Designing a minibinder against a DUF541 domain-containing protein

An arginine on a loop of the target stands out at this site, with several side chains from one binder helix gathered around it. The target is a DUF541 domain-containing protein from an Actinomycetes bacterium, possibly just one domain of it, and the binder has 63 residues.

Target sequence: MPASSIAAASLALFLAFAAPAGAQERTIVAAGTGQVAVTPTDRTSNDAIAAAVKQAYDAALPTAVEDGREDAQQLAAATGLTLGDLLTVSNAPNAPYFGPFGGPAFGTFGPGKFCGTVRRAIVKRTKSGRSRIVGHRTRRTCRVPPFQVRQVTLTFAVQ

Starting binder: MEEVVEKLMERFGLKSKRFQKFFRQYADNLFADYKAQGLTDPEDIKELLKELKAYIKYLKRNQ

The two are predicted to dock like this:
Amino acid sequence: MPASSIAAASLALFLAFAAPAGAQERTIVAAGTGQVAVTPTDRTSNDAIAAAVKQAYDAALPTAVEDGREDAQQLAAATGLTLGDLLTVSNAPNAPYFGPFGGPAFGTFGPGKFCGTVRRAIVKRTKSGRSRIVGHRTRRTCRVPPFQVRQVTLTFAVQ
Amino acid sequence: MEEVVEKLMERFGLKSKRFQKFFRQYADNLFADYKAQGLTDPEDIKELLKELKAYIKYLKRNQ
Repeated sequence: MPASSIAAASLALFLAFAAPAGAQERTIVAAGTGQVAVTPTDRTSNDAIAAAVKQAYDAALPTAVEDGREDAQQLAAATGLTLGDLLTVSNAPNAPYFGPFGGPAFGTFGPGKFCGTVRRAIVKRTKSGRSRIVGHRTRRTCRVPPFQVRQVTLTFAVQ
Repeated sequence: MEEVVEKLMERFGLKSKRFQKFFRQYADNLFADYKAQGLTDPEDIKELLKELKAYIKYLKRNQ
């Protein structure tokens, strides 16, 4: 009878001294990119272009997250893990995808300005076949950004 | 139109498949802008080609 009481106390003491599971939560980190085309209802309207840019920019975020989730699932499968909950989402620092396509909401003619005027030379050929500028005219023109891009870094739990 | 885009990439030696995709997308979008604005006469096409050449040179520099 007394031996059972001693054994129980000893077991409880060992469990009390077990190091806490300070184990890191196992995670997978993946990057995602979303690219959404800008499709204005009117390519000659600054307001229509601005609206389409905003819509594409907004839609690019969930696209980027889904892209990163697909990559994370492939990484988990290749390593015999099961992808768990999404733990963090961070906007990735910009890659050089802002080149001639510009950043979000930046227009060719300034912030929010997708239409402007340009000067065009009027050219006449001389008798010798050389080209000579004989004047200029102005023309309103618009430039639609072809798409918007978002990038994210995702951290997932794994099992 | 696709022939012109492909010849420009070959002529300027744009070999990165990623940058070739960027150039094709840029060209398609620029053509759509010109078409929507009624810019279809020979002088407009010359300007379109100048814009394409400027962009392909930019891509080459950043390749």

Every structure and outcome here is a computed prediction, and none comes from an assay.

That arginine is the target's Arg43, met at the start by Asn29, Ala32, Asp33 and Ala36 of the binder's second helix. The same helix runs along target residues Thr141 to Phe147. The binder's third helix offers acids to the target's Arg120, Arg139 and Arg143, and tyrosines to its Gly99 to Phe101 loop. In each round a script edits the incumbent, the best design so far, and the edits carry forward only if the variant beats it.

Round 1. The predicted effect of Q25Y/A32N/Y34Q on binding is unfavorable. All three positions lie on the binder's second helix, where Gln25 rests against target Phe147, Ala32 rests against target Arg43, and Tyr34 grazes target Arg143. The variant has no reliable docked arrangement, so its new contacts are unknown and no single edit can take the blame.

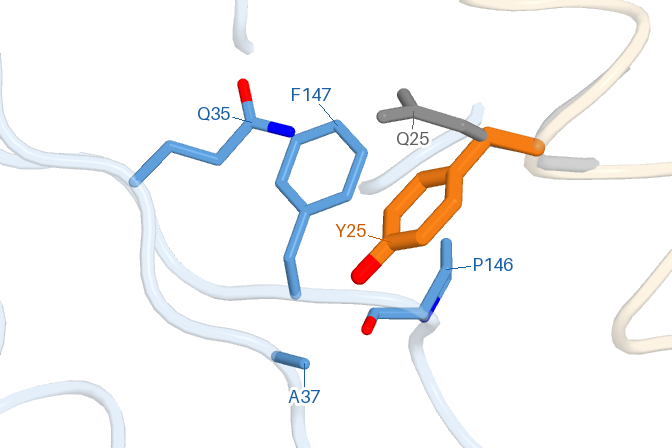
Q25Y, laid onto the earlier design's pose near target Gln35, Pro146 and Phe147, with the old side chain gray, the new one orange and target residues blue. These views use one predicted model apiece and draw its polar contacts as dashes; some don't hold up in repeat predictions, and the text doesn't count them.

Round 2. Let's talk about F22K/L30F. It is predicted to hurt binding. On the second helix, Phe22 only brushes target Phe101, while Leu30 lies against target Arg143. Lysine brings a positive charge toward an aromatic patch, and phenylalanine needs more room than leucine. Either could matter, but the variant cannot be placed with confidence.

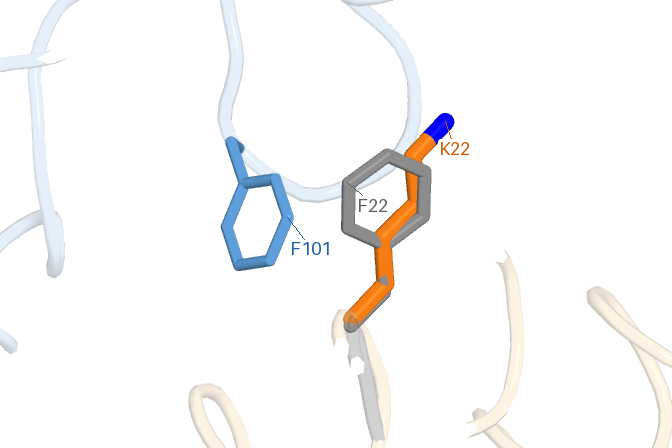
F22K, laid onto the earlier design's pose, with target Phe101.

Round 3. The A36D variant's predicted affinity sinks below the incumbent's. Ala36, late in the second helix, sets its methyl group against target Arg43. An acid beside an arginine sounds attractive, yet no dependable complex emerges. Perhaps the spot suits only a small side chain, and aspartate is also a poorer helix former than alanine.

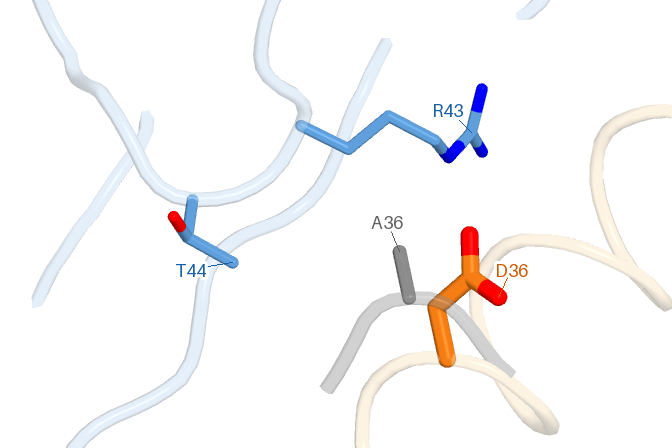
A36D with target Arg43 and Thr44.

Round 4. For F22Y/A32V, the computed effect on binding is unfavorable. Tyrosine adds a hydroxyl to the ring that skims target Phe101, and valine puts a branch close to the helix backbone where Ala32 meets target Arg43. Such branching tends to suit helices poorly, but the variant's placement is too uncertain to separate the two edits.

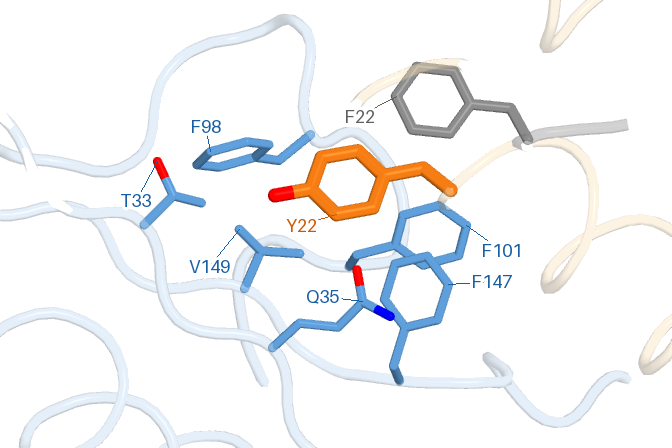
F22Y with target Gln35, Phe98, Phe101 and Phe147.

Round 5. Now consider D44Q. It is expected to weaken binding. Asp44, on the binder's third helix, forms salt bridges with target Arg120 and Arg139. Glutamine can hydrogen bond but carries no charge, and the variant finds no convincing position on the target. The starting design plausibly relies on this attraction.

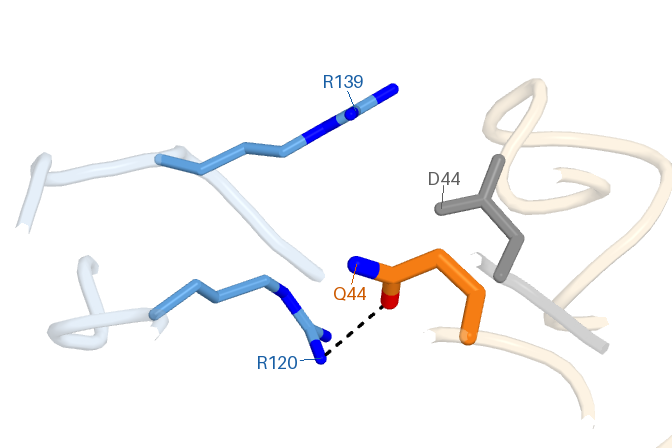
D44Q with target Arg120 and Arg139.

Round 6. The Q25M/A36E/E51Q variant's modelled affinity falls below the incumbent's. The edits remove a polar amide beside target Phe147, enlarge the alanine beside target Arg43, and neutralize the third-helix glutamate that pairs with target Arg143. Giving up that salt bridge is a reasonable suspect, but there is no trustworthy complex in which to check.

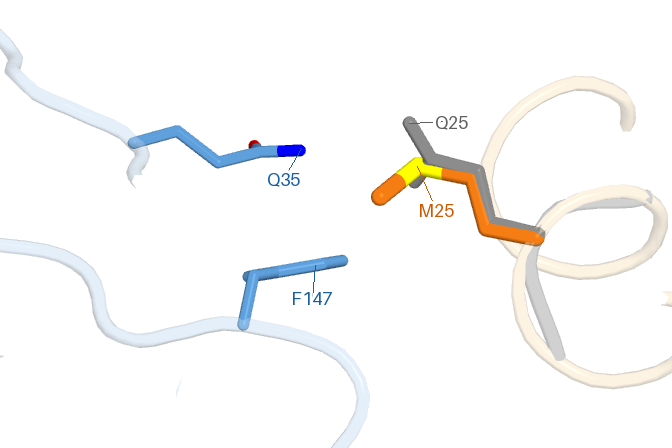
Q25M, laid onto the earlier design's pose, with target Gln35 and Phe147.

Round 7. The predicted effect of D41N is unfavorable. Asp41 sits in the loop between the binder's second and third helices and makes no lasting contact with the target, yet the variant fails to dock reliably. Contacts do not explain this. The lost charge might matter at a distance, or might help shape the loop.

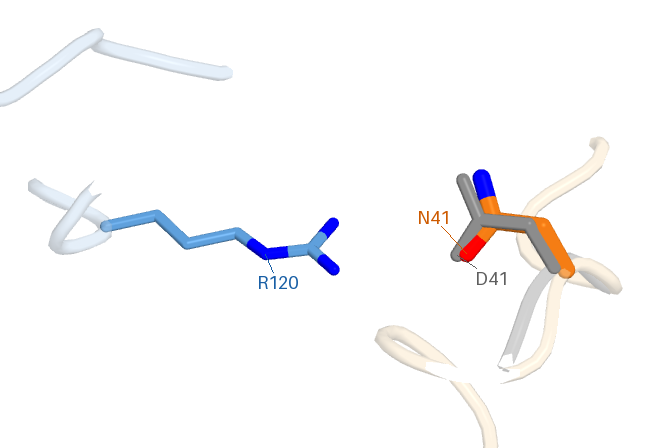
D41N, laid onto the earlier design's pose, with target Arg120.

Round 8. Let's talk about A32L/Q37E. It is predicted to help binding greatly, and the variant becomes the incumbent. On the second helix, Leu32 lies against target Arg43 as alanine did, with more hydrocarbon to offer the arginine's long stem. Glu37 keeps glutamine's hydrogen bonds to target Thr141 and the backbone of Cys142, though it no longer packs against that cysteine. The binder's Asp33 also loses its packing against target Val144. Fuller coverage of Arg43 and an added negative charge near an arginine-rich surface are both plausible reasons for the gain, and neither edit is tested alone.

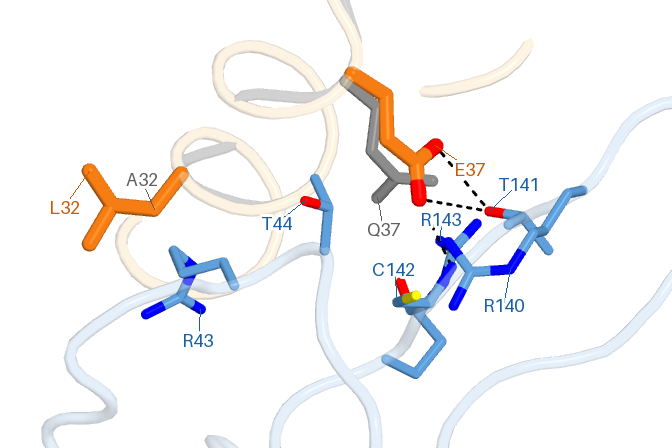
Q37E and A32L with target Arg43, Thr141, Cys142 and Arg143.

Round 9. The Q25W variant's predicted affinity sinks far below the incumbent's. Gln25 now touches target Gln35 and Phe147 only lightly, whereas tryptophan presses against both. Elsewhere, binder Phe22 reaches target Phe147, and binder Asp33 shifts its packing from target Arg143 to Val144. The large ring may nudge the helix out of its preferred seat, so closer contact need not mean a better fit.

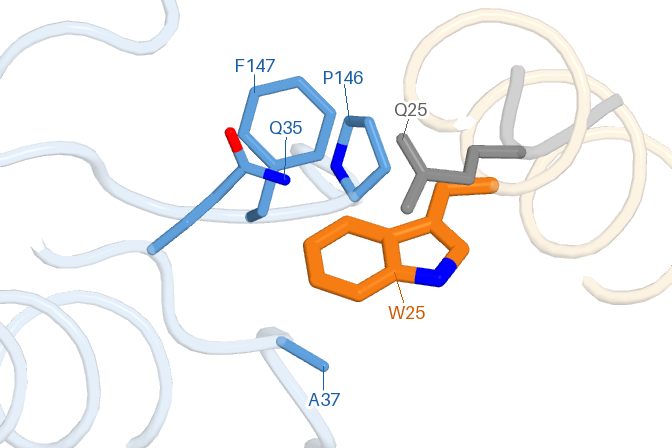
Q25W with target Gln35, Pro146 and Phe147.

Round 10. The computed effect of F22I/D33M is strongly unfavorable. In this incumbent, Phe22 packs against target Tyr97 and Phe98. Asp33, in the middle of the second helix, forms a salt bridge with target Arg43, lies against Arg143 and hydrogen bonds to the backbone of Val144. Methionine cannot replace those polar interactions, and the variant has no credible bound arrangement. Losing Asp33 seems the likelier cause, though isoleucine may contribute.

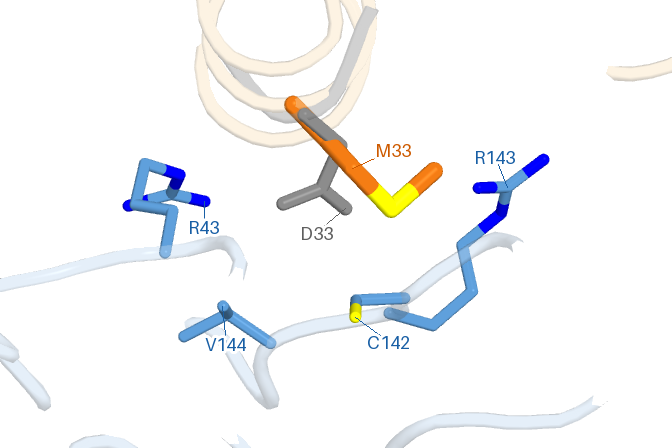
D33M, laid onto the earlier design's pose, with target Arg43, Arg143 and Val144.

Round 11. Next is L30R. It is expected to hurt binding badly. Leu30 gives target Arg143 a neutral, greasy surface on the second helix to lie against. Arginine would put one positive charge beside another, and the variant cannot be docked with any assurance. Repulsion is the natural inference.

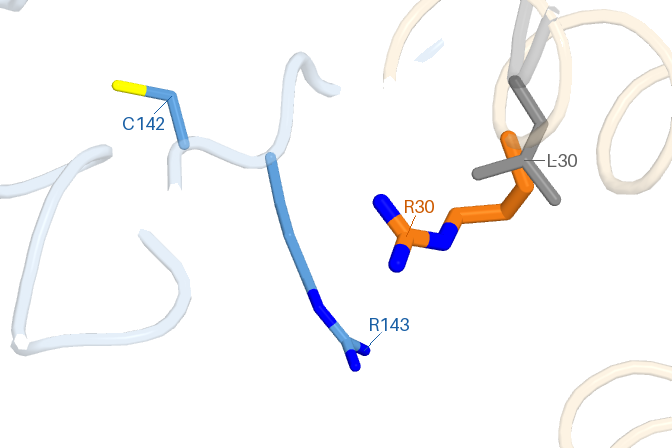
L30R with target Cys142 and Arg143.

Round 12. The Q20R/N29S/K50R variant's predicted affinity rises above the incumbent's, and all three edits carry forward. Positions 20 and 50, on the second and third helices, make no steady target contact before or after. Ser29 does what asparagine did: it hydrogen bonds to target Arg43 through both backbone and side chain, bonds to the backbone of Val144, and touches Pro146. Binder Phe22 gains contact with target Phe147, and binder Asn62 with target Tyr97. The smaller serine may let the helix settle, but the gain belongs to the three edits together.

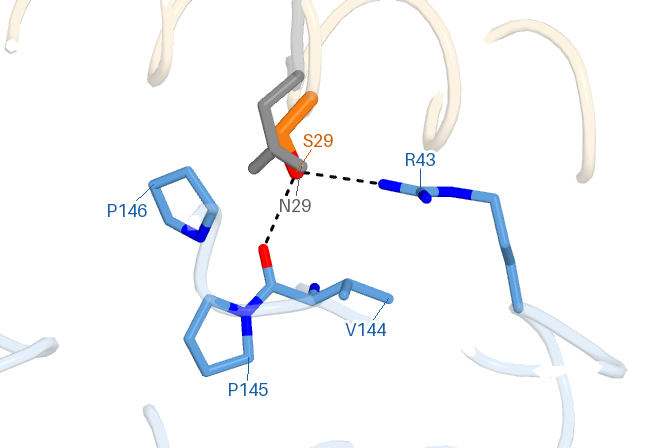
N29S with target Arg43, Val144, Pro145 and Pro146.

Round 13. For R18F/F22P/L32M, the predicted effect is unfavorable. Early in the second helix, Arg18 lies against target Tyr97, which phenylalanine hardly reaches. Pro22 keeps the contact with target Phe147 but gives up Phe98. Met32 still meets target Arg43, and binder Tyr26 picks up target Pro146. Thinner contact with the aromatic patch could explain the drop, as could proline's tendency to disrupt a helix.

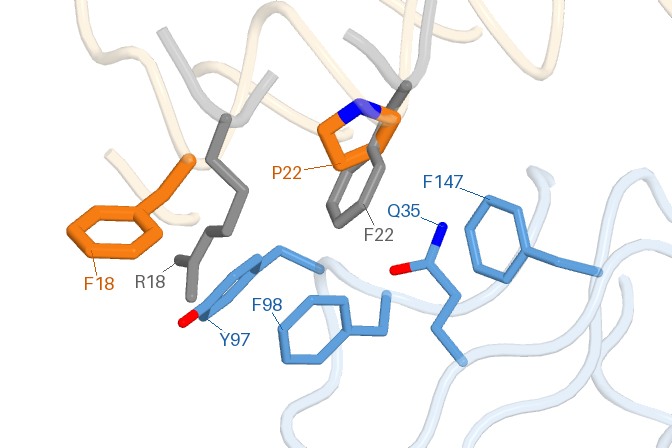
F22P and R18F with target Tyr97, Phe98 and Phe147.

Round 14. Let's talk about Q25M, this time alone. It is predicted to hurt binding. In the current incumbent, Gln25 hydrogen bonds to target Gln35 and rests against Phe147. Methionine touches both but cannot make that bond. Together with round 9, this suggests that the position suits a modest polar side chain better than a hydrophobic one.

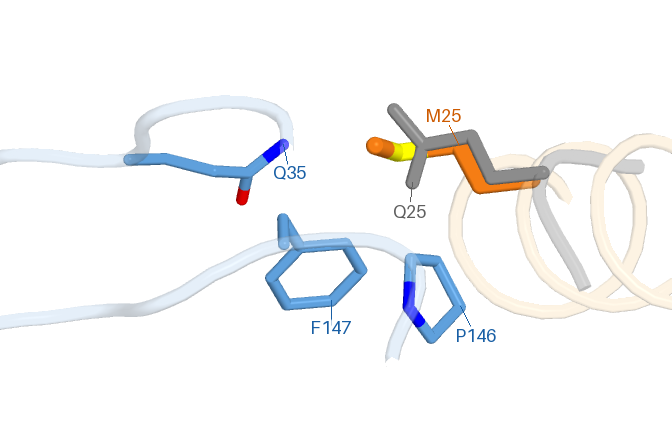
Q25M with target Gln35, Pro146 and Phe147.

Round 15. The A36L variant's computed affinity drops below the incumbent's. Leucine packs against target Arg43, as alanine does. Binder Tyr34 gains contact with target Arg143, binder Glu37 forms a salt bridge with that arginine, and binder Tyr58 reaches target Pro96. These gains do not explain the loss. Since aspartate also fares worse here, a preference for alanine's small size is the simplest guess.

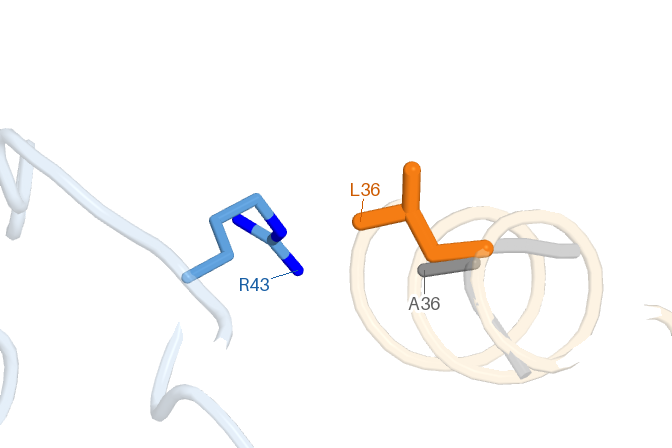
A36L with target Arg43, the old binder laid onto the new pose.

Round 16. The predicted effect of L39E/N62M is essentially null, so the incumbent stays. In the binder's loop, Glu39 keeps leucine's contact with target Arg139 and adds salt bridges to it and to Arg120. At the end of the third helix, Met62 touches target Pro96 where asparagine touched Tyr97. Meanwhile, binder Glu37 loses its hydrogen bonds to target Thr141 and Cys142, and binder Tyr58 loses its bond to target Gly99. The gains and losses may cancel.

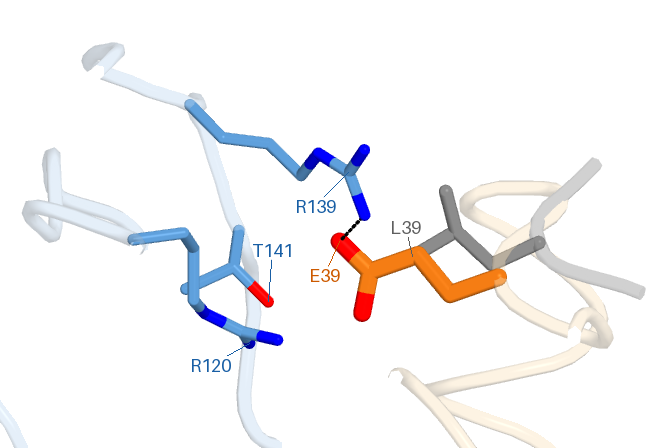
L39E with target Arg120, Arg139 and Thr141.

Round 17. Now take Y58F. It is expected to leave binding about the same, and is not kept. Tyr58, on the third helix, packs against target Tyr97 and Gly99 and hydrogen bonds to the glycine's backbone. Phenylalanine, lacking the hydroxyl, retains only the packing against Gly99. The hydrogen bond appears to be worth little, perhaps because water can replace it.

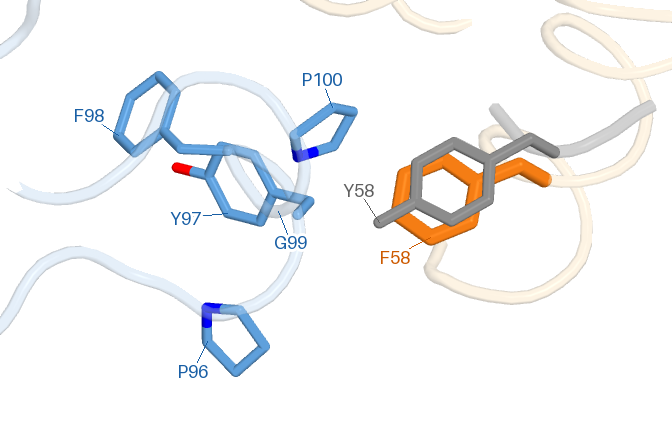
Y58F with target Tyr97, Gly99 and Pro100.

Round 18. The R18S variant's predicted affinity stays roughly level with the incumbent's, and the edit is dropped. Arg18 lies against target Tyr97, while the short serine makes no lasting contact. This contact therefore seems dispensable, which suggests that weakening it is not the main problem in round 13.

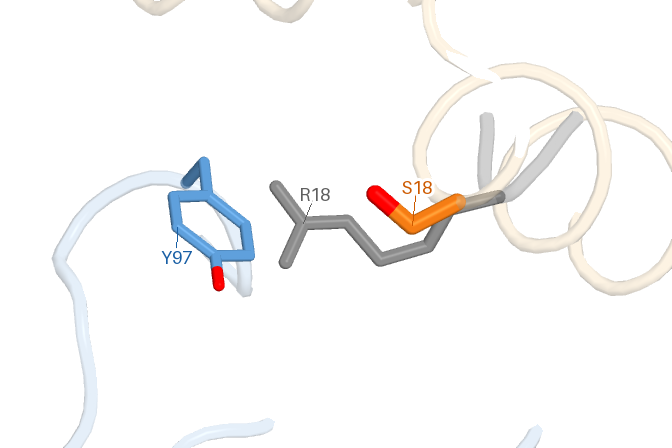
R18S with target Tyr97.

Round 19. The computed effect of F22N is favorable, and the edit is kept. Phe22 packs against target Phe98 and Phe147. Asparagine instead hydrogen bonds to the backbone of target Tyr97 and Phe98 and lies against Tyr97. Binder Phe19 gains target Pro96, and binder Tyr55 and Tyr58 gain target Pro100, while Tyr58 lets go of target Gly99 and binder Asn62 leaves target Tyr97. A short amide seems well suited to the backbone exposed among these rings. The lysine, tyrosine, isoleucine and proline tried here lack that amide, though each came with other edits.

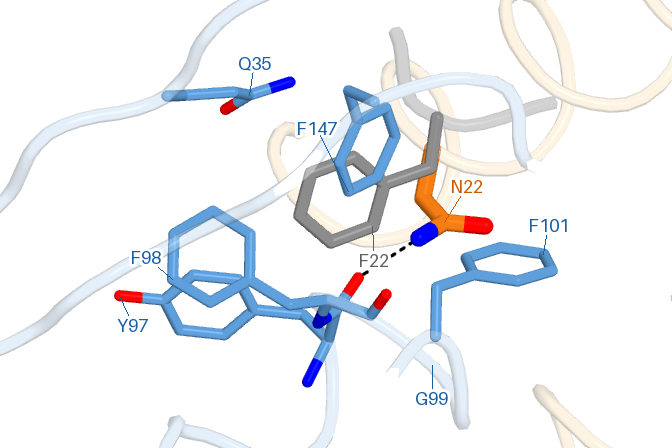
F22N with target Tyr97, Phe98, Phe101 and Phe147.

The best design overall is the round 19 variant, carrying Q20R/F22N/N29S/A32L/Q37E/K50R. It is predicted to bind far better than the starting design, and its interface is modelled with confidence.

Final binder: MEEVVEKLMERFGLKSKRFRKNFRQYADSLFLDYKAEGLTDPEDIKELLRELKAYIKYLKRNQ

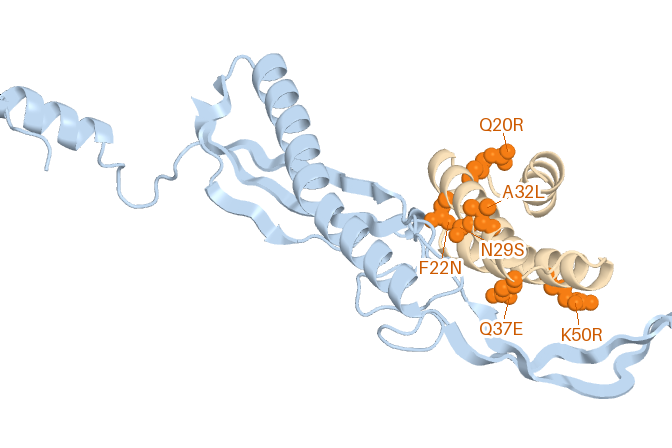
The whole final complex, with the target pale blue, the binder pale orange and the side chains that differ from the start as orange spheres.

The predictions favor a binder whose second helix surrounds target Arg43, with a small polar residue at 29, leucine at 32, an acid at 33 and alanine at 36. The same helix should hydrogen bond to the target's exposed backbone, with Ser29 and Asp33 reaching Val144, Glu37 reaching Cys142, and Asn22 reaching Tyr97 and Phe98. Of the edits that supply these, only F22N is shown to help on its own.

Around that core, the predictions favor binder Gln25 facing target Gln35 and Phe147, and neutral Leu30 with acidic Glu51 beside target Arg143. Binder rings at 19, 26, 55 and 58 cover the target's Pro96 to Phe101 stretch, while the side chain at 18 and the hydroxyl at 58 appear optional. The models disfavor a positive charge at 30, methionine or tryptophan at 25, and anything tried that is larger than alanine at 36. They also argue against neutralizing binder Asp41 or Asp44, although both were tested only in the starting design and neither holds a steady target contact in the final one.